# Reading a minibinder's interface with a phage tail protein

The target is a phage major tail protein of the phi13 family, or one domain of it: MATITAVGIKNIWYADPAKVTGDLTGTLLGTILKDPTTKKVPNVHQDTWSLDEAESSTTQYKNQLTDGVYRQSKEMGEVTMNFAIGQYDYKTKAAFMGGTGTETTWKRARGVTNIEKCMVALTEDDQYCVFPKASIVARNAETDDAVAISVVATALEPDNTDVSSEYWFDASEVTDAASIMSVSSK

The starting binder has 66 residues: SLSREEQQELNELRLREAARDLLELIREFHARGRNVPFTAEEQEQIGEAADAVQAAEAAIRRNRRQ

Predicted structure:
Amino acid sequence: MATITAVGIKNIWYADPAKVTGDLTGTLLGTILKDPTTKKVPNVHQDTWSLDEAESSTTQYKNQLTDGVYRQSKEMGEVTMNFAIGQYDYKTKAAFMGGTGTETTWKRARGVTNIEKCMVALTEDDQYCVFPKASIVARNAETDDAVAISVVATALEPDNTDVSSEYWFDASEVTDAASIMSVSSK
Amino acid sequence: SLSREEQQELNELRLREAARDLLELIREFHARGRNVPFTAEEQEQIGEAADAVQAAEAAIRRNRRQ
């Protein structure tokens, strides 16, 4: 059993779920994170990321802000990533809330949009958490006395039955981790 | 009045309760299938439940700064 201690988040990325073409490995994850279409979420409020997992029939883990322990749930278990994006970036706002975003404007779509993304988080303890297909619900919010975008990503079952709904990798399993960090900062 | 440590324990309890409420809502909505998109009403309810999670997390952070 792997023990994960999440003290904070180094980075969060999003990608097209279609990029997860088979059972995820550290090598495929590295490839996805280096893909030019994969985007880093800018200006995540460092202490806002949490992983919430439903209690299973025999065990439970909670999202501990100081410890970050996590655990896979079994029966009808649900798991979400939650985080806040702390600055105005209207293209990122459109990516998570829908609508139309430019560098300087954002406008809301008239109807409800269904947004699905491959979500990847790297914890400060160098553990990658991946939801290959996540349903995104995002809203305007205020956190830490600043305007923010509140995001909830719910793990779904991917259409490809070879792909799990949730993966964890020690960063040592992900090829070119240092190169990934350099590219994502751009 | 509550001490800073007692306030933090309460904030953490509220966080656990809010997270549980959010996850129970999602479990209910997934009764139709875990790959079925959430409806507009379901998305609104998820967002409202997630606001409570965010509020509890913010309270924890504010208490740490003091």

The site lies mostly on the target's strands, where Val137, Val152 and Thr154 sit among charged residues such as Asp52, Glu78 and Arg139. The binder meets it with two helices and their connecting loop. All structures and outcomes here come from computation, not measurement. Each design mutates the running best, initially the starting binder, and is compared with it.

## 1. Position 51

Binder Asp51, in helix 2, forms a salt bridge with target Arg139. Would you estimate that p.Asp51Tyr improves, impairs or maintains binding?

Result: Likely maintains, so the starting binder stays. Tyrosine packs on target Ala141 and hydrogen-bonds to the Glu142 backbone, perhaps offsetting the salt bridges that binder positions 51 and 44 lose with Arg139.

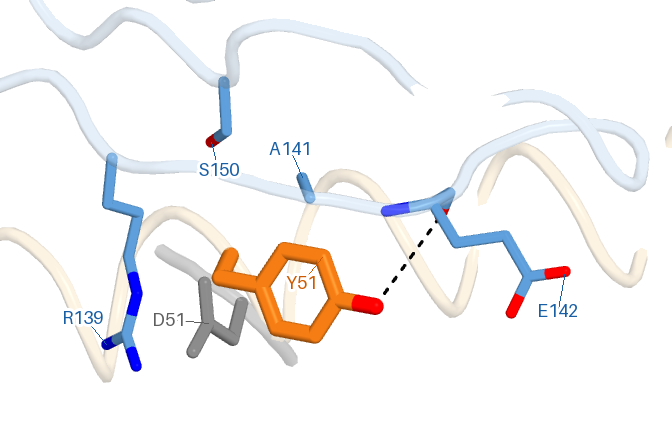
p.Asp51Tyr by target Arg139, Ala141 and Glu142, with the old side chain gray, the new one orange and target residues blue. In every panel, a dashed line is a polar contact in that particular model; the discussion ignores those that don't recur across predictions.

## 2. Positions 43 and 50

In helix 2, Gln43 hydrogen-bonds to target Asn114 and rests on Val137, while Ala50 touches target Val152. Does p.Gln43Lys/p.Ala50Gly reduce affinity?

Result: Yes, predicted affinity falls sharply, with no reliable placement for the binder. Lysine cannot accept hydrogen bonds as glutamine can, and glycine removes a methyl group; either might matter.

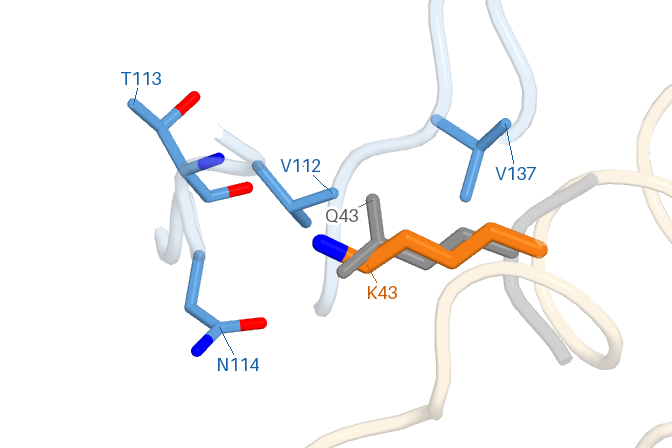
p.Gln43Lys, overlaid on the earlier design's pose, near target Asn114 and Val137.

## 3. Position 35

The loop's Asn35 only grazes target Lys133, Glu157 and Asp159. Should we expect p.Asn35Leu to boost binding?

Result: No, expect a steep decline. The model cannot dock this design with confidence. Such faint contacts explain little, though asparagine may support the loop's shape.

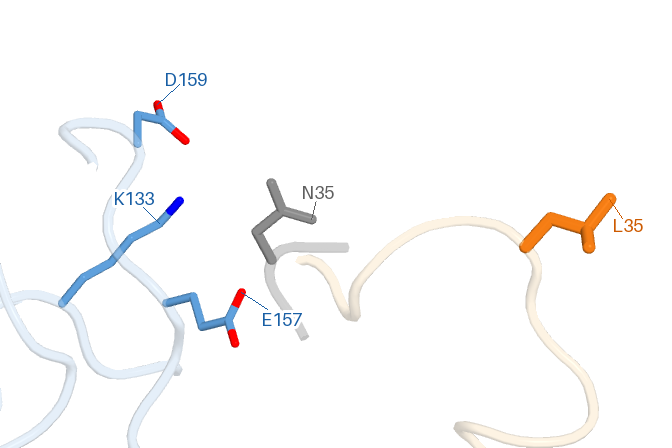
p.Asn35Leu, overlaid on the earlier design's pose, near target Lys133, Glu157 and Asp159.

## 4. Position 26

Ile26, in helix 1, packs against target Glu78 and Thr154. What would you anticipate from p.Ile26Arg?

Result: A large predicted decline, with no dependable pose. Although arginine could pair with glutamate, this spot probably needs compact nonpolar packing.

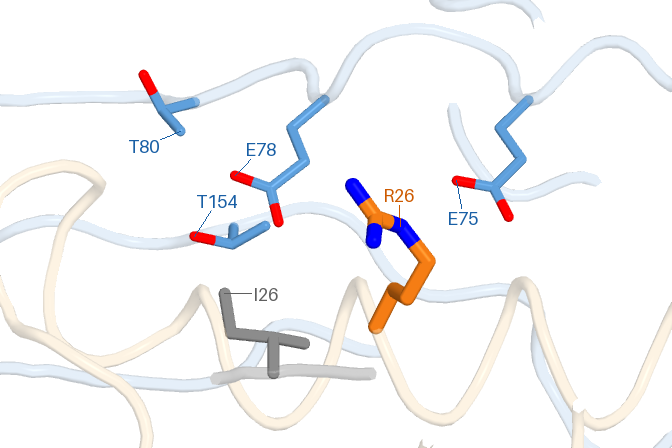
p.Ile26Arg near target Glu78 and Thr154.

## 5. Position 47

Gly47, in helix 2, brushes target Val137 and Arg139. Does p.Gly47Phe make the binder less effective?

Result: Yes, far less in the prediction, and its placement becomes uncertain. The helix probably lies too close to the target to admit a ring.

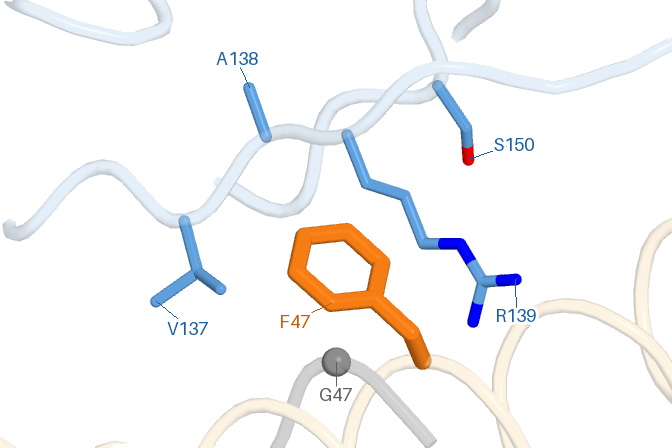
p.Gly47Phe near target Val137 and Arg139.

## 6. Positions 50 and 57

Along helix 2, Ala50 touches target Val152 and Glu57 hydrogen-bonds to target Ser50. What does p.Ala50Gly/p.Glu57Asn do to predicted binding?

Result: Improvement. This becomes the running best. Both new residues make only light contact, but binder Leu22 and Ile46 now reach target Val152, and binder Pro37 meets target Asn114. Smaller side chains may let the helices settle closer. With Gly50 tolerated here, Lys43 is the likelier problem in design 2.

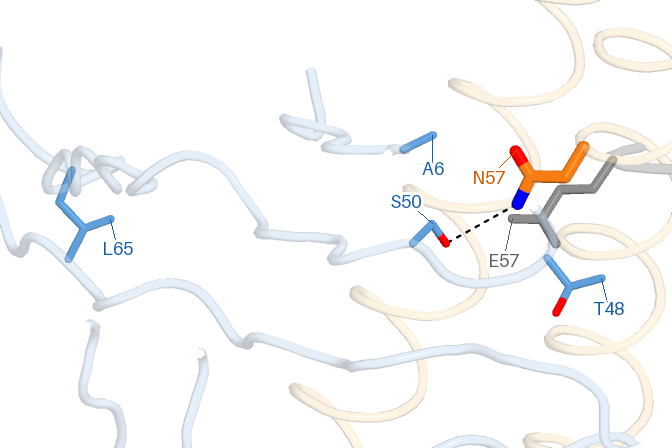
p.Glu57Asn near target Thr48 and Ser50.

## 7. Positions 19 and 40

Ala19, in helix 1, contacts target Ile4 and Asp52; Ala40, in helix 2, contacts target Val112. Does p.Ala19Asp/p.Ala40Ile improve, impair or maintain binding?

Result: Likely impairs. Both keep their partners, but Asp19 brings a negative charge close to target Asp52. Repulsion is plausible, though Ile40 may contribute.

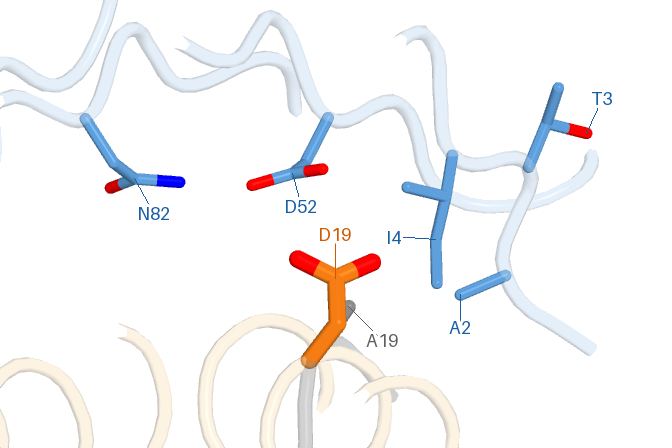
p.Ala19Asp near target Ile4 and Asp52.

## 8. Positions 26 and 61

Binder Ile26 rests on target Glu78 and Thr154, and Arg61, late in helix 2, on target Asp47 and Thr48. Does p.Ile26Pro/p.Arg61Leu reduce affinity?

Result: Yes, predicted affinity drops steeply, and no convincing complex emerges. Proline may disrupt helix 1, while leucine removes a positive charge beside target Asp47.

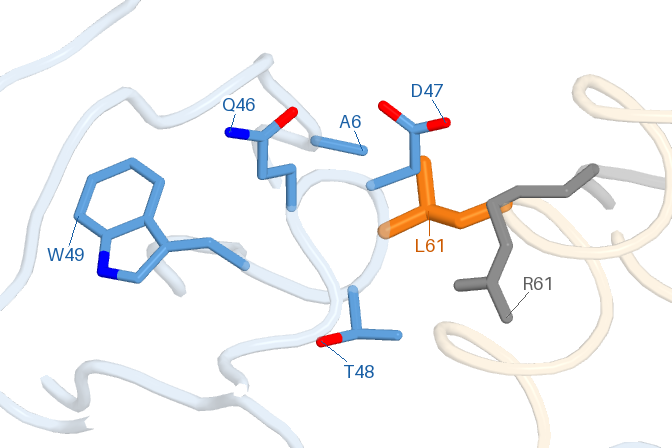
p.Arg61Leu near target Asp47 and Thr48.

## 9. Positions 38 and 43

The loop's Phe38 packs on target Ser135. Binder Gln43 hydrogen-bonds to target Asn114 and the Thr113 backbone, and touches Val137. Should we expect a boost from p.Phe38Trp/p.Gln43Leu?

Result: No, expect a large decline. Tryptophan contacts target Thr154 instead, and leucine scarcely reaches its neighbours. The lost hydrogen bonds may matter, as may the bulkier ring.

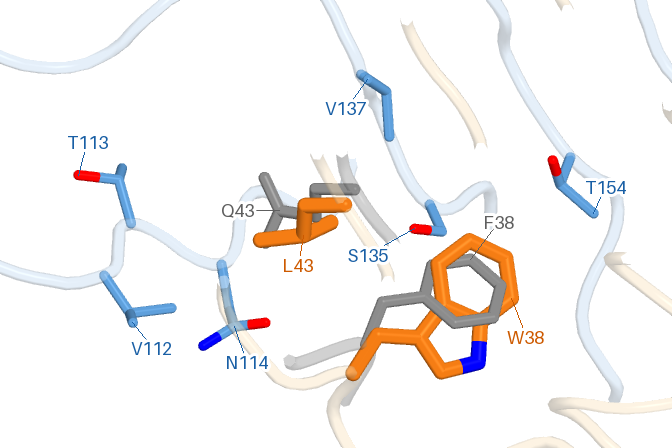
p.Phe38Trp/p.Gln43Leu near target Thr113, Asn114, Ser135 and Thr154.

## 10. Position 51

Binder Asp51 now packs and pairs with target Arg139 and hydrogen-bonds to Ser150. What would you anticipate from p.Asp51Glu?

Result: A predicted improvement, which we carry forward. Glutamate keeps the salt bridge and reaches target Ala141, while binder Gln54 gains hydrogen bonds to target Ser150 and the Phe83 and Val151 backbones. Tyrosine offered reach without charge; having both seems to help.

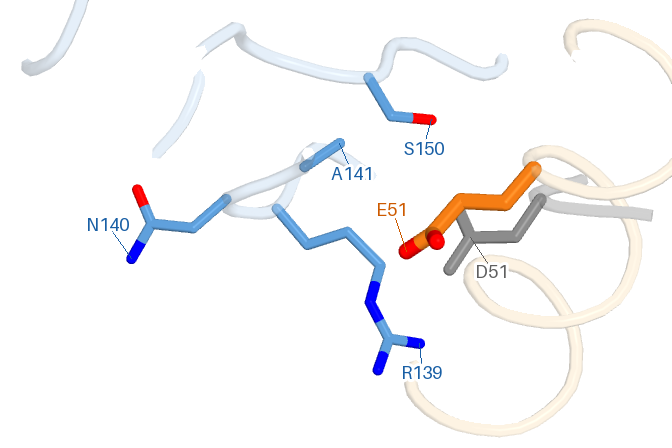
p.Asp51Glu near target Arg139, Ala141 and Ser150.

## 11. Positions 37 and 44

The loop's Pro37 leans on target Asn114, and Glu44, in helix 2, has a backbone hydrogen bond with target Arg139. Does p.Pro37Asn/p.Glu44Arg make the binder less effective?

Result: Yes, it is predicted to. Asparagine hydrogen-bonds to target Ser135 and the Ile115 backbone, but Arg44 hardly meets Arg139, and binder His30 releases target Glu78. A looser loop or like charges could be responsible.

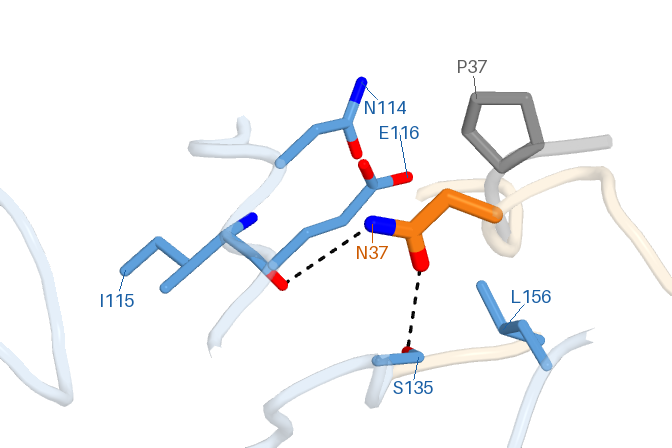
p.Pro37Asn near target Asn114, Ile115 and Ser135.

## 12. Positions 23 and 51

Leu23, in helix 1, covers target Asp52, Glu53, Ala54 and Glu78; binder Glu51 engages target Arg139 and Ala141. What is the predicted consequence of p.Leu23His/p.Glu51Asp?

Result: Decline, and a large one. Histidine adds hydrogen bonds to target Thr80 and the Asp52 and Ala54 backbones, yet helix 1 loses target Ile4, suggesting a shift. Asp51 also undoes the previous gain.

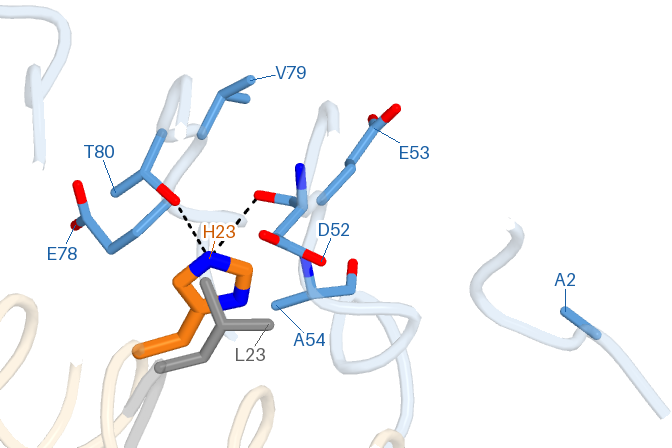
p.Leu23His near target Asp52, Ala54, Glu78 and Thr80.

## 13. Positions 20 and 27

In helix 1, Arg20 skims target Ala2, and Arg27 skims target Glu75 and Glu78. Does p.Arg20Val/p.Arg27Tyr improve, impair or maintain binding?

Result: Likely maintains, and the running best stands. Tyrosine packs and hydrogen-bonds with target Glu75, while valine stays marginal. These positions seem tolerant.

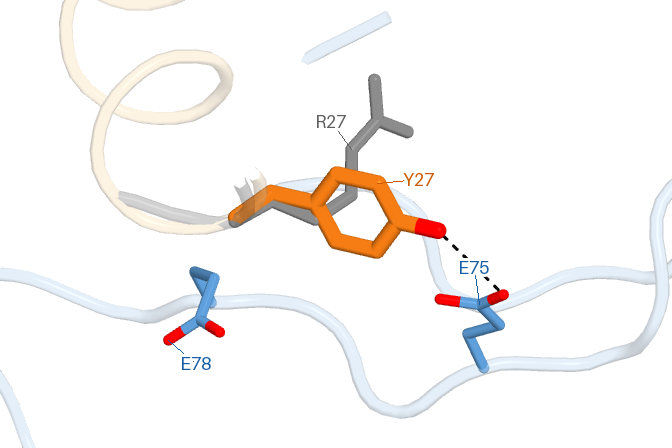
p.Arg27Tyr near target Glu75 and Glu78.

## 14. Position 35

Binder Asn35 now hydrogen-bonds to the backbone of target Glu157. In this setting, does p.Asn35Leu reduce affinity?

Result: Yes, predicted affinity again falls sharply. Leucine finds no lasting contact, binder Arg34 loses its salt bridge to target Glu157, and binder His30 leaves target Glu78. Asparagine probably helps organize this loop.

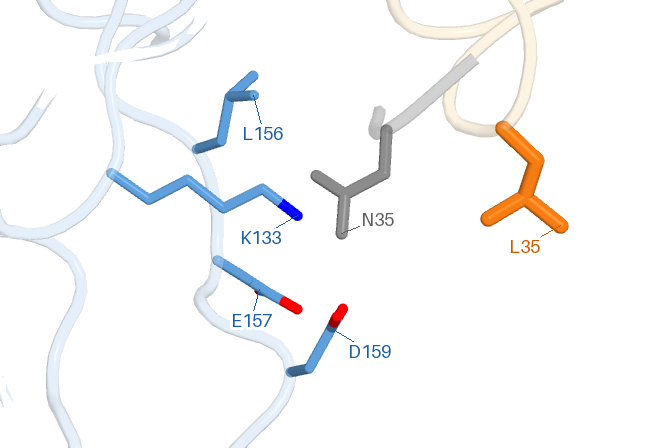
p.Asn35Leu near target Leu156 and Glu157.

## 15. Positions 20, 41 and 52

Binder Arg20 lies just within reach of target Ala2; Glu41 and Ala52, in helix 2, have no consistent partner. Should we expect p.Arg20Ala/p.Glu41Asp/p.Ala52Arg to boost binding?

Result: Yes, a boost is likely, and all three are kept. None of the new residues steadily touches the target, so contacts do not explain the gain.

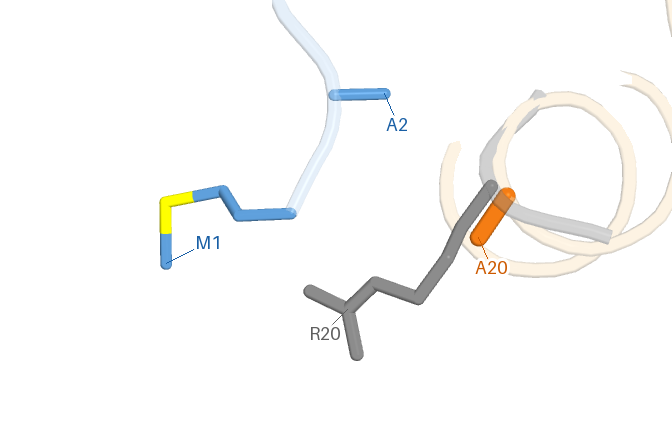
p.Arg20Ala near target Met1 and Ala2.

## 16. Positions 51 and 61

Binder Glu51 pairs with target Arg139. Binder Arg61 rests on target Asp47 and hydrogen-bonds to the Ala6, Val7 and Gln46 backbones. What would you anticipate from p.Glu51Lys/p.Arg61Leu?

Result: A large predicted decline. Lysine bonds to target Asn140's backbone but sets positive charge beside Arg139. Leucine keeps the packing without the hydrogen bonds. Both plausibly cost something.

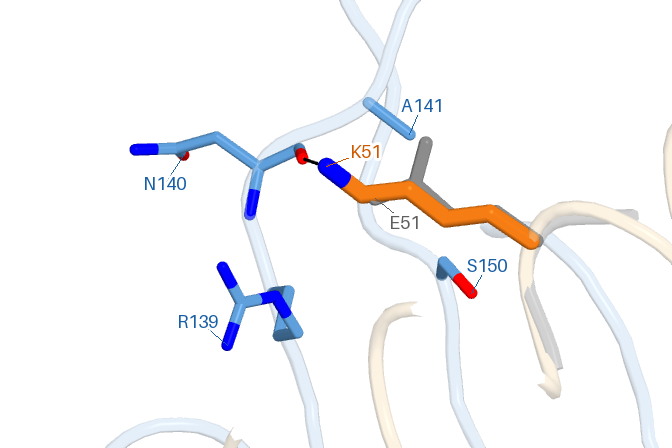
p.Glu51Lys near target Arg139, Asn140 and Ala141.

## 17. Positions 19 and 28

In helix 1, Ala19 packs on target Ile4 and Asp52, while Glu28 has no regular partner. Does p.Ala19Val/p.Glu28Arg make the binder less effective?

Result: No, more effective in the prediction, making this the running best. Valine keeps both partners and may fill the space better, without aspartate's charge. Arg28 makes no stable contact but could help by making the binder less negative.

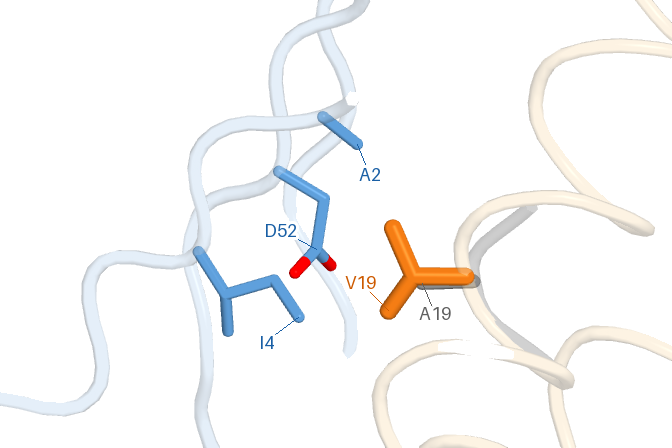
p.Ala19Val near target Ile4 and Asp52.

## What this target wants

The best design overall carries the mutations of designs 6, 10, 15 and 17: SLSREEQQELNELRLREAVADLLELIRRFHARGRNVPFTADEQEQIGEAGERVQAANAAIRRNRRQ

Its modelled interface is confident, and its predicted binding is far better than the starting binder's.

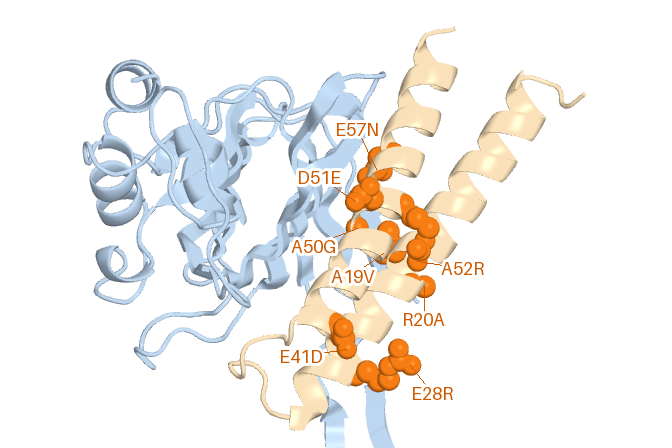
The final complex, with the target pale blue, the binder pale orange and side chains that differ from the start as orange spheres.

The predictions favor nonpolar binder residues along helix 1: Val19 by target Ile4, Leu23 over target residues 52 to 54, and Ile26 on target Thr154. Binder Leu22 and Ile46 meet target Val152. Small residues suit the close approach of helix 2, where positions 47 and 50 end as glycine.

Around this packing, they favor specific polar partners: binder Glu51 for target Arg139, Asn35 for the target's Glu157 backbone, Gln43 near target Thr113, Gln54 by target Ser150, and Arg61 near target Asp47. Binder His30 and Arg34 hold target Glu78.

They disfavor arginine at binder position 26, a bulky ring at 47 and leucine at 35. Less certainly, since these came in combinations, they argue against like charges at 19, 44 and 51, proline at 26, and replacing Leu23, Phe38, Gln43 or Arg61.